The target was an iron-sulphur cluster biosynthesis protein from Thermoactinomycetaceae: MSIKIHIDDQAAEALLEKRPEESAALRLAVMNEGCGCGGDIWFEMNWDLPQVDDLQIEEAGVRIILDLKSQEYLEKELFLHYTPEKDAFSLKSRNQIYLHHIHL

The starting binder was a nanobody: QVQLVESGGGLVQPGGSLRLSCAASGSITIPFLVGWYRQAPGEQRESVASMFKSGNTLYADSVKGRFTISRDNAKNTVALQMNSLKPEDTAVYYCHAIVREGYRSDNYWGQGTQVTVSS

The two are predicted to dock like this:
């Protein structure tokens, strides 16, 4: 499975400046609440350490990681943006917004 | 195609100084990121110092206050001034650059230059 993440220059610089340590990667995760019977899902983005089974994507020096479950909920082409005046990130595809106004 | 060539490595006593230089050829585009990595025998390559196109810098904690990265865009060079050198700074130092066009990134690495800090 191949997911492509486009990161604009402002986002890449901000992520590298905000990274808590060199070994940290940006985790994109699907979360759900409930018993797993089709409850609500949402997405999160935060720093984490890579695990052996993670898919790793590197772009502009930024390492992004996803576990196997999360990969199935994401489209194959994503755009990661940063708005400096709000100090906030967003993640979207051509079809939908996954995350809006995320502070790291 | 960009080629990076390091110079300035050598043998120095603890407490001494060295200045590394990295010259870029083939491209006149200011890189998104330029910097220095180092690798000691049996260890992973680690970032030492980086400078963004914006001019902002990042340093490894182990070198803060001792090392200074600088860039001369007119000459397409980046330098690392290394002061108060310690034996643990002994490593091969690599120049690194990330050049971007739109969302596409190309990584370039130099061949490395040896820095040895020993009595």
């Amino acid at each position: 499975m191949s997911i492509k993440i486009h990161i604009d220059d402002q986002a890449a610089e901000a992520l590298l400046e905000k990274r808590p340590e060199e070994s940290a990667a940006l985790r994109l995760a699907v979360m759900n609440e409930g018993c797993g019977c089709g409850g609500d899902i949402w997405f999160e983005m935060n720093w984490d350490l890579p695990q052996v089974d993670d898919l790793q994507i590197e772009e502009a020096g930024v390492r992004i990681i996803l576990d196997l479950k999360s990969q199935e909920y994401l489209e194959k082409e994503l755009f990661l943006h940063y708005t400096p005046e709000k100090d906030a990130f967003s993640l979207k595809s051509r079809n939908q917004i996954y995350l809006h106004h995320i502070h790291l | 195609q960009v080629q990076l060539v390091e110079s300035g490595g050598g043998l120095v006593q603890p407490g001494g100084s060295l200045r590394l230089s990295c010259a870029a050829s083939g491209s006149i585009t200011i890189p998104f990121l330029v910097g220095w990595y180092r690798q000691a025998p049996g260890e992973q390559r680690e970032s030492v110092a980086s400078m963004f196109k914006s001019g902002n810098t990042l340093y490894a904690d182990s070198v803060k206050g001792r090392f200074t990265i600088s860039r001369d865009n007119a000459k397409n060079t980046v330098a690392l001034q290394m002061n108060s050198l310690k034996p643990e700074d002994t490593a091969v130092y690599y120049c690194h650059a990330i050049v971007r066009e739109g969302y596409r990134s190309d990584n370039y690495w130099g061949q490395g230059t040896q820095v040895t800090v020993s009595s």

The site combined a helical face of the target (D9, A12, E13, L16, E17), strands at K4 to I7 and I57 to E59, and loop residues including E22 and A60. It offered a small nonpolar patch among many acidic side chains. The binder's CDR1 and CDR2 loops met the helix, while CDR3 lay along the strands, its R100 forming salt bridges with target D9 and E59. Numbering here is sequential along each chain, without an antibody scheme. All structures and effects on binding were computed predictions, not measurements.

Round 1 applied I30K+I98L to the binder. I30 in CDR1 had no steady partner, and I98 in CDR3 rested against target A60. The pair was predicted to be very harmful, so the starting design remained the running best. The variant could not be placed reliably on the target, and neither edit could be singled out.

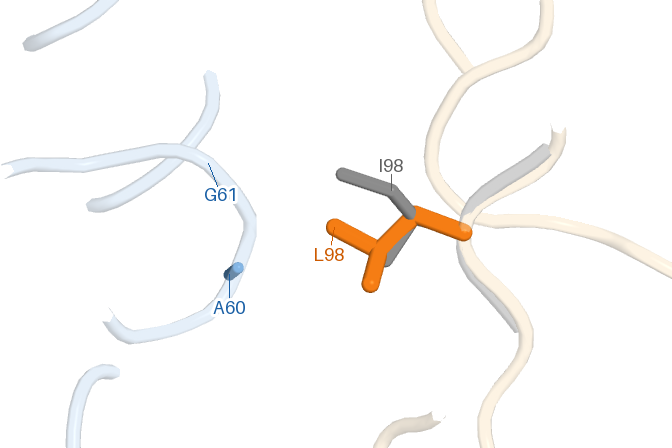
I98L is overlaid on the earlier pose near target A60 and G61, with the old side chain gray, the new one orange and target residues blue. These views use one predicted model apiece and draw its polar contacts as dashes; the description keeps to bonds found in a majority of the models.

Round 2 made I28T at a CDR1 position that had no lasting contact with the target. The prediction was a harmless edit, with about the same binding, and it was not kept. Threonine found no partner either, which probably explains why the added polarity mattered little.

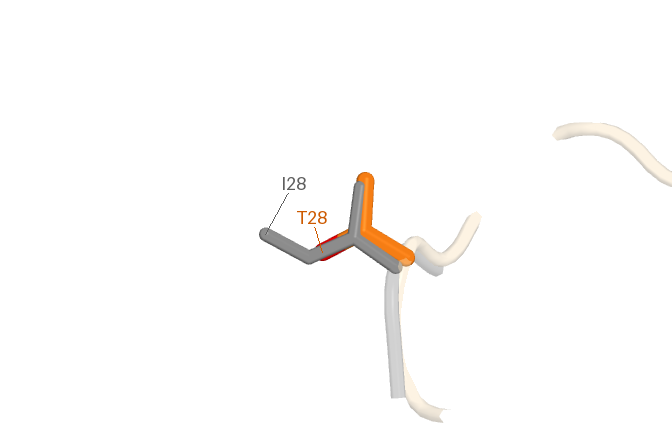
I28T is shown with no target residue close enough to draw.

In round 3, N56Y replaced a CDR2 asparagine that hydrogen-bonded to target E13 and E17. This was predicted to be harmful and was dropped. Tyrosine leaned on E17 but made neither bond, while binder F32 lost touch with target L16 and binder F52 with target E17. A compact hydrogen-bond donor seemed to suit these glutamates better than a bulky ring.

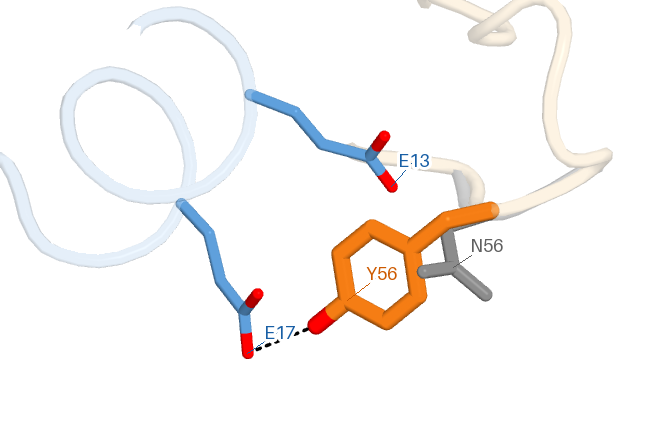
N56Y is shown beside target E13 and E17.

Round 4 tried F32R+S105Y. F32 in CDR1 nestled among target D9, A12, E13, L16 and A60, and S105 in CDR3 hydrogen-bonded to target E59 and the backbone of A60. Together the edits were predicted to be severely harmful and were discarded. No dependable pose emerged. Putting a charge on the nonpolar patch or crowding the strand could each have been responsible.

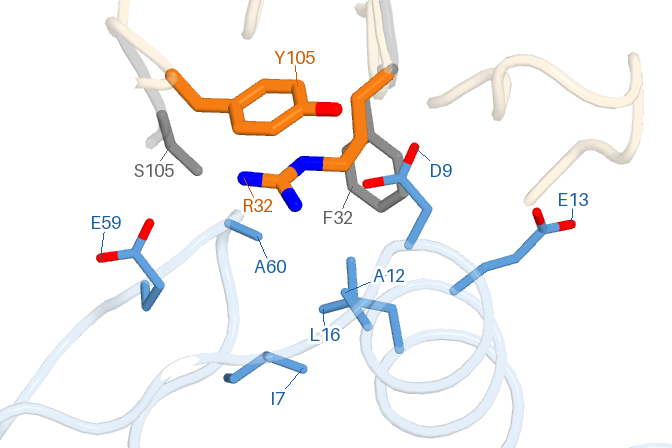
F32R+S105Y is overlaid on the earlier pose near target D9, A12, E13, L16, E59 and A60.

Round 5 turned to S54N in CDR2, where serine hydrogen-bonded to target E13. It came out as harmless in the prediction, without displacing the running best. Asparagine preserved the bond, although binder F32 lost contact with target L16 and A60. Either small polar side chain apparently could serve the glutamate.

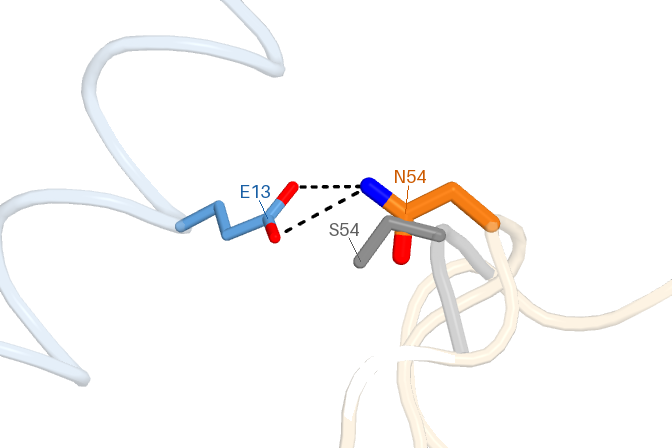
S54N is shown next to target E13.

Round 6, F32D+I98Q, changed both the ring that spanned the target's helix and A60 and the isoleucine that also touched A60. The computed effect was very harmful, and the running best stood. The binder had no trustworthy placement. Both edits removed nonpolar surface, and aspartate may also have been repelled by target D9 and E13.

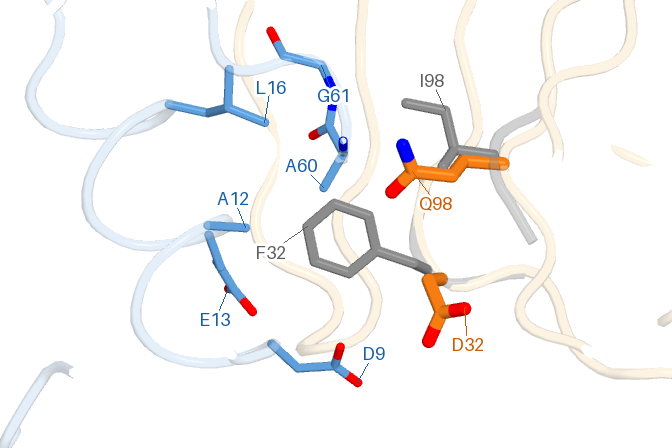
F32D+I98Q is overlaid on the earlier pose near target D9, A12, E13, L16 and A60.

Round 7 combined I28T+E101D+R104D. Binder I28 and E101 had no steady partners, and R104, in CDR3 like E101, only grazed target E59. The set was predicted to be helpful and became the running best. D104 formed a salt bridge with target K4, while T28 and D101 still made no lasting contact. Reversing the charge near that lysine was the likeliest explanation, though R104D was never tested alone.

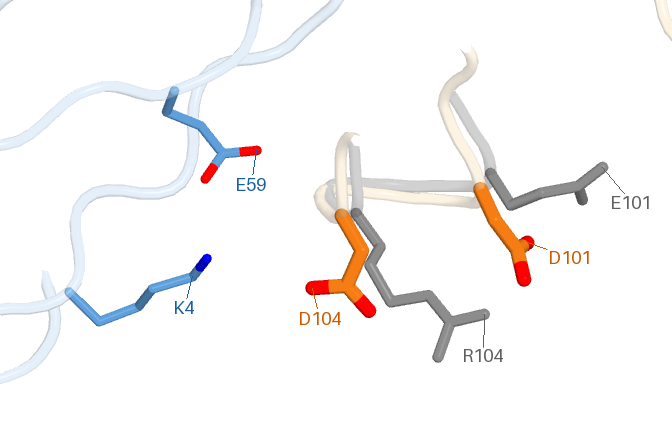
R104D and E101D are shown with target K4 and E59.

Round 8 made T28I+I98L+V99I on that new background. Of the old residues, only I98 touched the target, at A60. The combination was predicted to be strongly harmful and was not carried forward. Leucine still reached A60, but binder F32 lost its contact there and binder S105 lost its bond to the A60 backbone. Leucine branches farther from the backbone than isoleucine and may have unsettled its neighbours, although the other edits could have contributed.

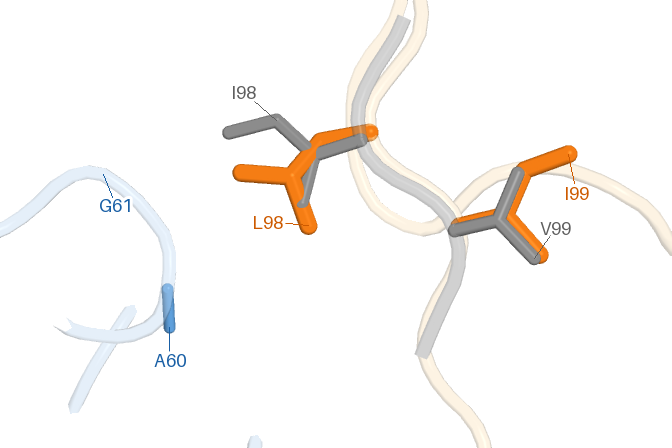
I98L and V99I are shown with target A60 and G61.

Round 9 altered CDR3 with I98F+Y103L+D104S. I98 sat against target A60, Y103 lay across target H6, I7, D8 and F79, and D104 paired with target K4. A very harmful effect was predicted, leaving the running best in place. Without a reliable pose, crowding at A60, loss of the tyrosine ring and loss of the salt bridge all remained possible causes.

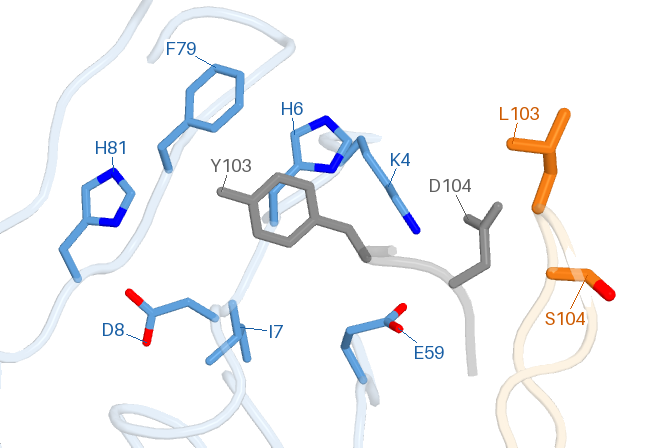
Y103L and D104S are overlaid on the earlier pose near target K4, H6, I7, D8 and F79.

In round 10, F52W+S54G changed CDR2, where F52 covered target E13, L16 and E17 and S54 hydrogen-bonded to E13. These edits were predicted to be highly harmful and were set aside. No convincing complex was found. Tryptophan may have been too large against the helix, while glycine removed a hydroxyl and could have loosened the loop.

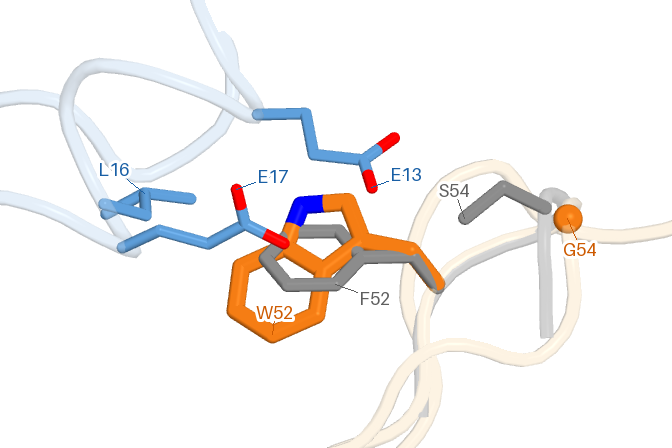
F52W+S54G is overlaid on the earlier pose near target E13, L16 and E17.

Round 11, F32Y, added a hydroxyl to the ring lying among target D9, A12, E13, L16 and A60. It was predicted to be very harmful and was rejected. The variant could not be positioned with confidence, suggesting that this spot had no room or suitable partner for the extra polar group.

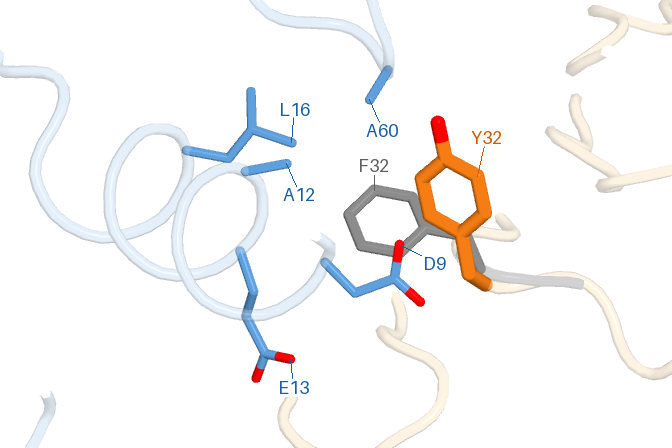
F32Y is overlaid on the earlier pose near target D9, A12, E13, L16 and A60.

Round 12 tested F32R alone, replacing the same ring between the target's helix and A60. The prediction was severely harmful, so phenylalanine stayed. The binder adopted a different pose, with R32 forming a salt bridge to target E44, outside the original site. Arginine seemed unable to stand in for the ring despite the acids nearby, and the new salt bridge did not make up the loss.

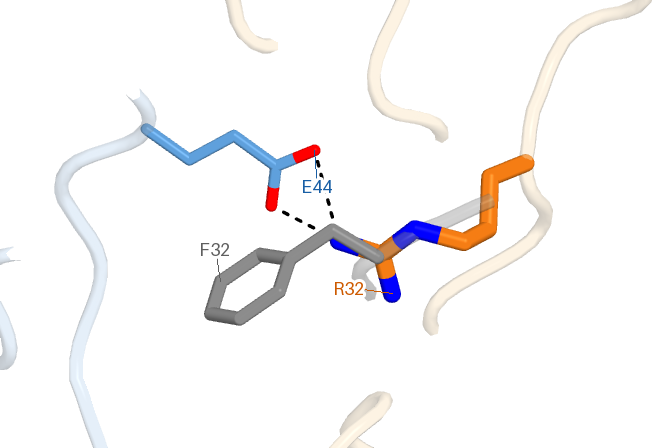
F32R is shown with target E44, the old binder overlaid on the new pose.

Round 13 introduced V99Y at a CDR3 position with no steady target contact. Predicted to be helpful, it joined the running best. Tyrosine made no lasting contact either, so the contacts did not explain the gain. An influence on the loop's shape was one possibility.

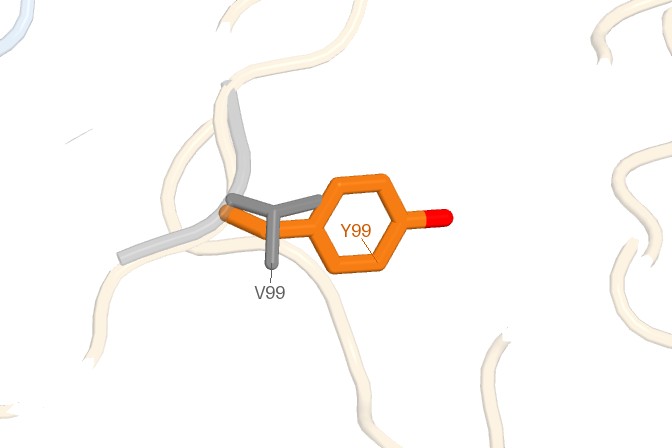
V99Y is shown with no target residue near enough to draw.

Round 14 brought L58R+D104P. Binder L58 in CDR2 lay against target L16 and E17, while D104 by now only brushed target E59 and no longer bridged to K4. The pair was computed to be helpful and was carried forward. R58 rested on target E17 without a salt bridge, and P104 still just grazed E59. Target E22 gained a hydrogen bond from the binder's framework Y37 and lost the one from binder S47. Binder Y103 left target I7 and F79, settling against K4 and bonding to the backbone of I5. Arginine may have suited the acidic helix and proline may have stiffened CDR3, but their contributions could not be separated.

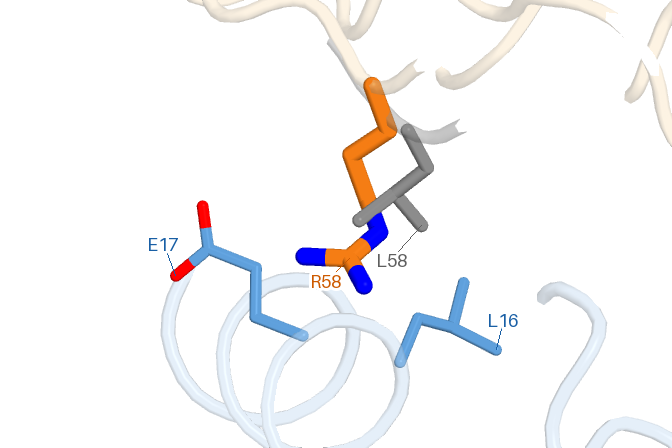
L58R is shown beside target L16 and E17.

Round 15 made Y103G+S105A. Y103 lay along target K4, I5, H6 and E59 and bonded to the I5 backbone, while S105 hydrogen-bonded to target E59 and A60. Trimming both was predicted to be very harmful, and the running best was unchanged. No reliable pose remained, plausibly because CDR3 had lost much of its hold on the strands.

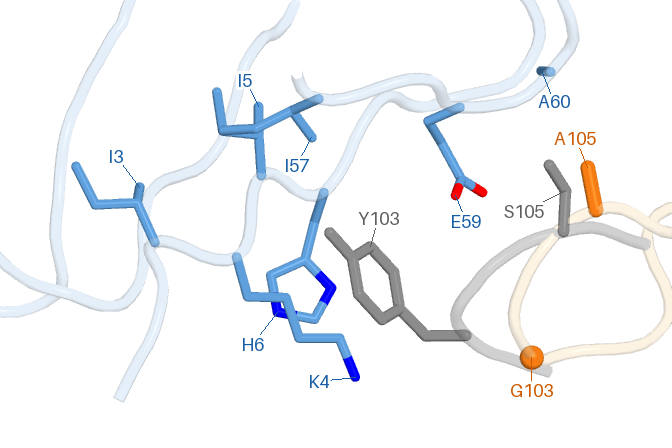
Y103G+S105A is shown with target K4, I5, H6, E59 and A60.

In round 16, F32H replaced the phenylalanine, which at this stage touched target D9, A12, E13 and A60. The edit was predicted to be strongly harmful and was not kept. The binder's placement became uncertain. Histidine is aromatic, but was probably too small or too polar for this patch.

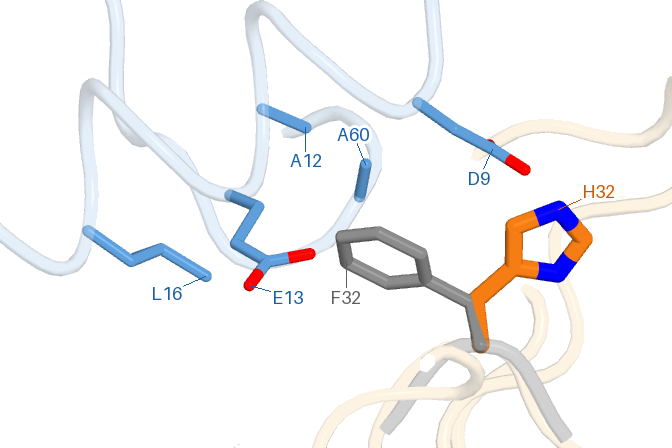
F32H is overlaid on the earlier pose near target D9, A12, E13, L16 and A60.

Round 17 tried I98M+Y103R+N107S in CDR3. I98 touched target A60, Y103 lined target K4 to H6 and E59, and N107 skimmed target E58. The predicted result was very harmful, and the edits were dropped. The pose shifted: M98 still met A60, but R103 and S107 had no steady partners. Binder F32 lost target A60, and binder Y37 and S105 lost their bonds to target E22 and E59, respectively. Exchanging a ring for a positive charge near target K4 was a plausible cause, though it was not isolated.

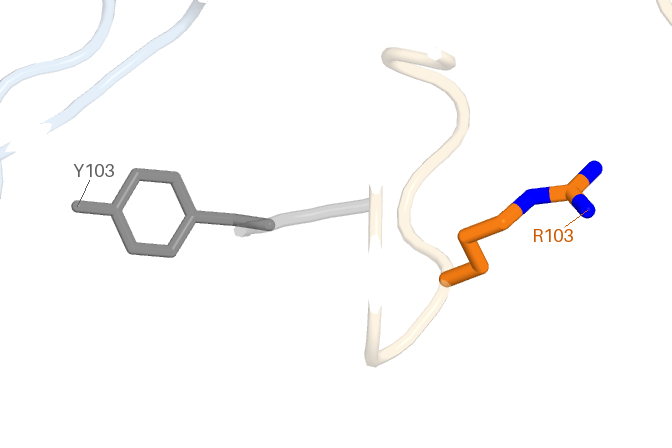
Y103R is shown with the old binder overlaid on the new pose and no target residue close enough to draw.

The best design overall came from round 14 and carried I28T+L58R+V99Y+E101D+R104P relative to the start. It was predicted to bind far better than the starting nanobody, with a confidently modelled interface. Its sequence was: QVQLVESGGGLVQPGGSLRLSCAASGSTTIPFLVGWYRQAPGEQRESVASMFKSGNTRYADSVKGRFTISRDNAKNTVALQMNSLKPEDTAVYYCHAIYRDGYPSDNYWGQGTQVTVSS

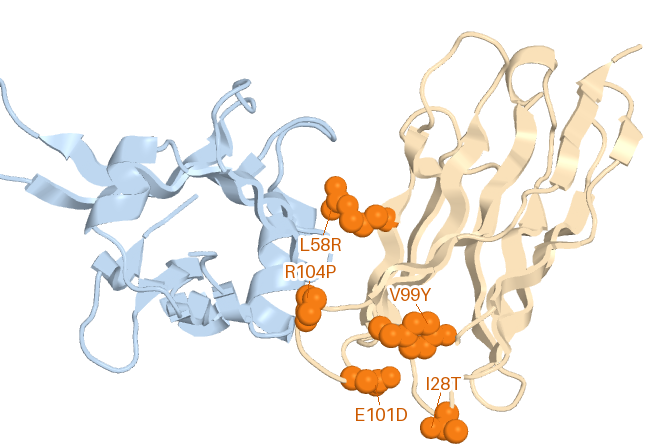
The whole final complex is shown with the target pale blue, the binder pale orange and side chains that differ from the start as orange spheres.

The predictions favored a closely fitted nonpolar centre. The clearest preference was for phenylalanine at binder position 32, between the target's helix and A60, where tyrosine, histidine and arginine were each very harmful alone. Binder I98 on target A60 and F52 on the helix also appeared worth keeping, although they were only ever changed alongside other residues.

Around that centre, the predictions favored small hydrogen-bond donors facing target E13, with serine or asparagine at binder position 54 and asparagine at 56. Along the strands, the best design kept the aromatic Y103 and the small, polar S105, both bonded to the target's backbone. Binder R100 paired with target D9 and E59, but was never edited, so its importance went untested. The room for predicted gains lay at the margins, in rounds that included binder positions 58, 99 and 104. The changes to avoid were polarity or charge at 32, a bulky ring at 56, and combinations that reshaped 52 or 98 or replaced 103 or 105.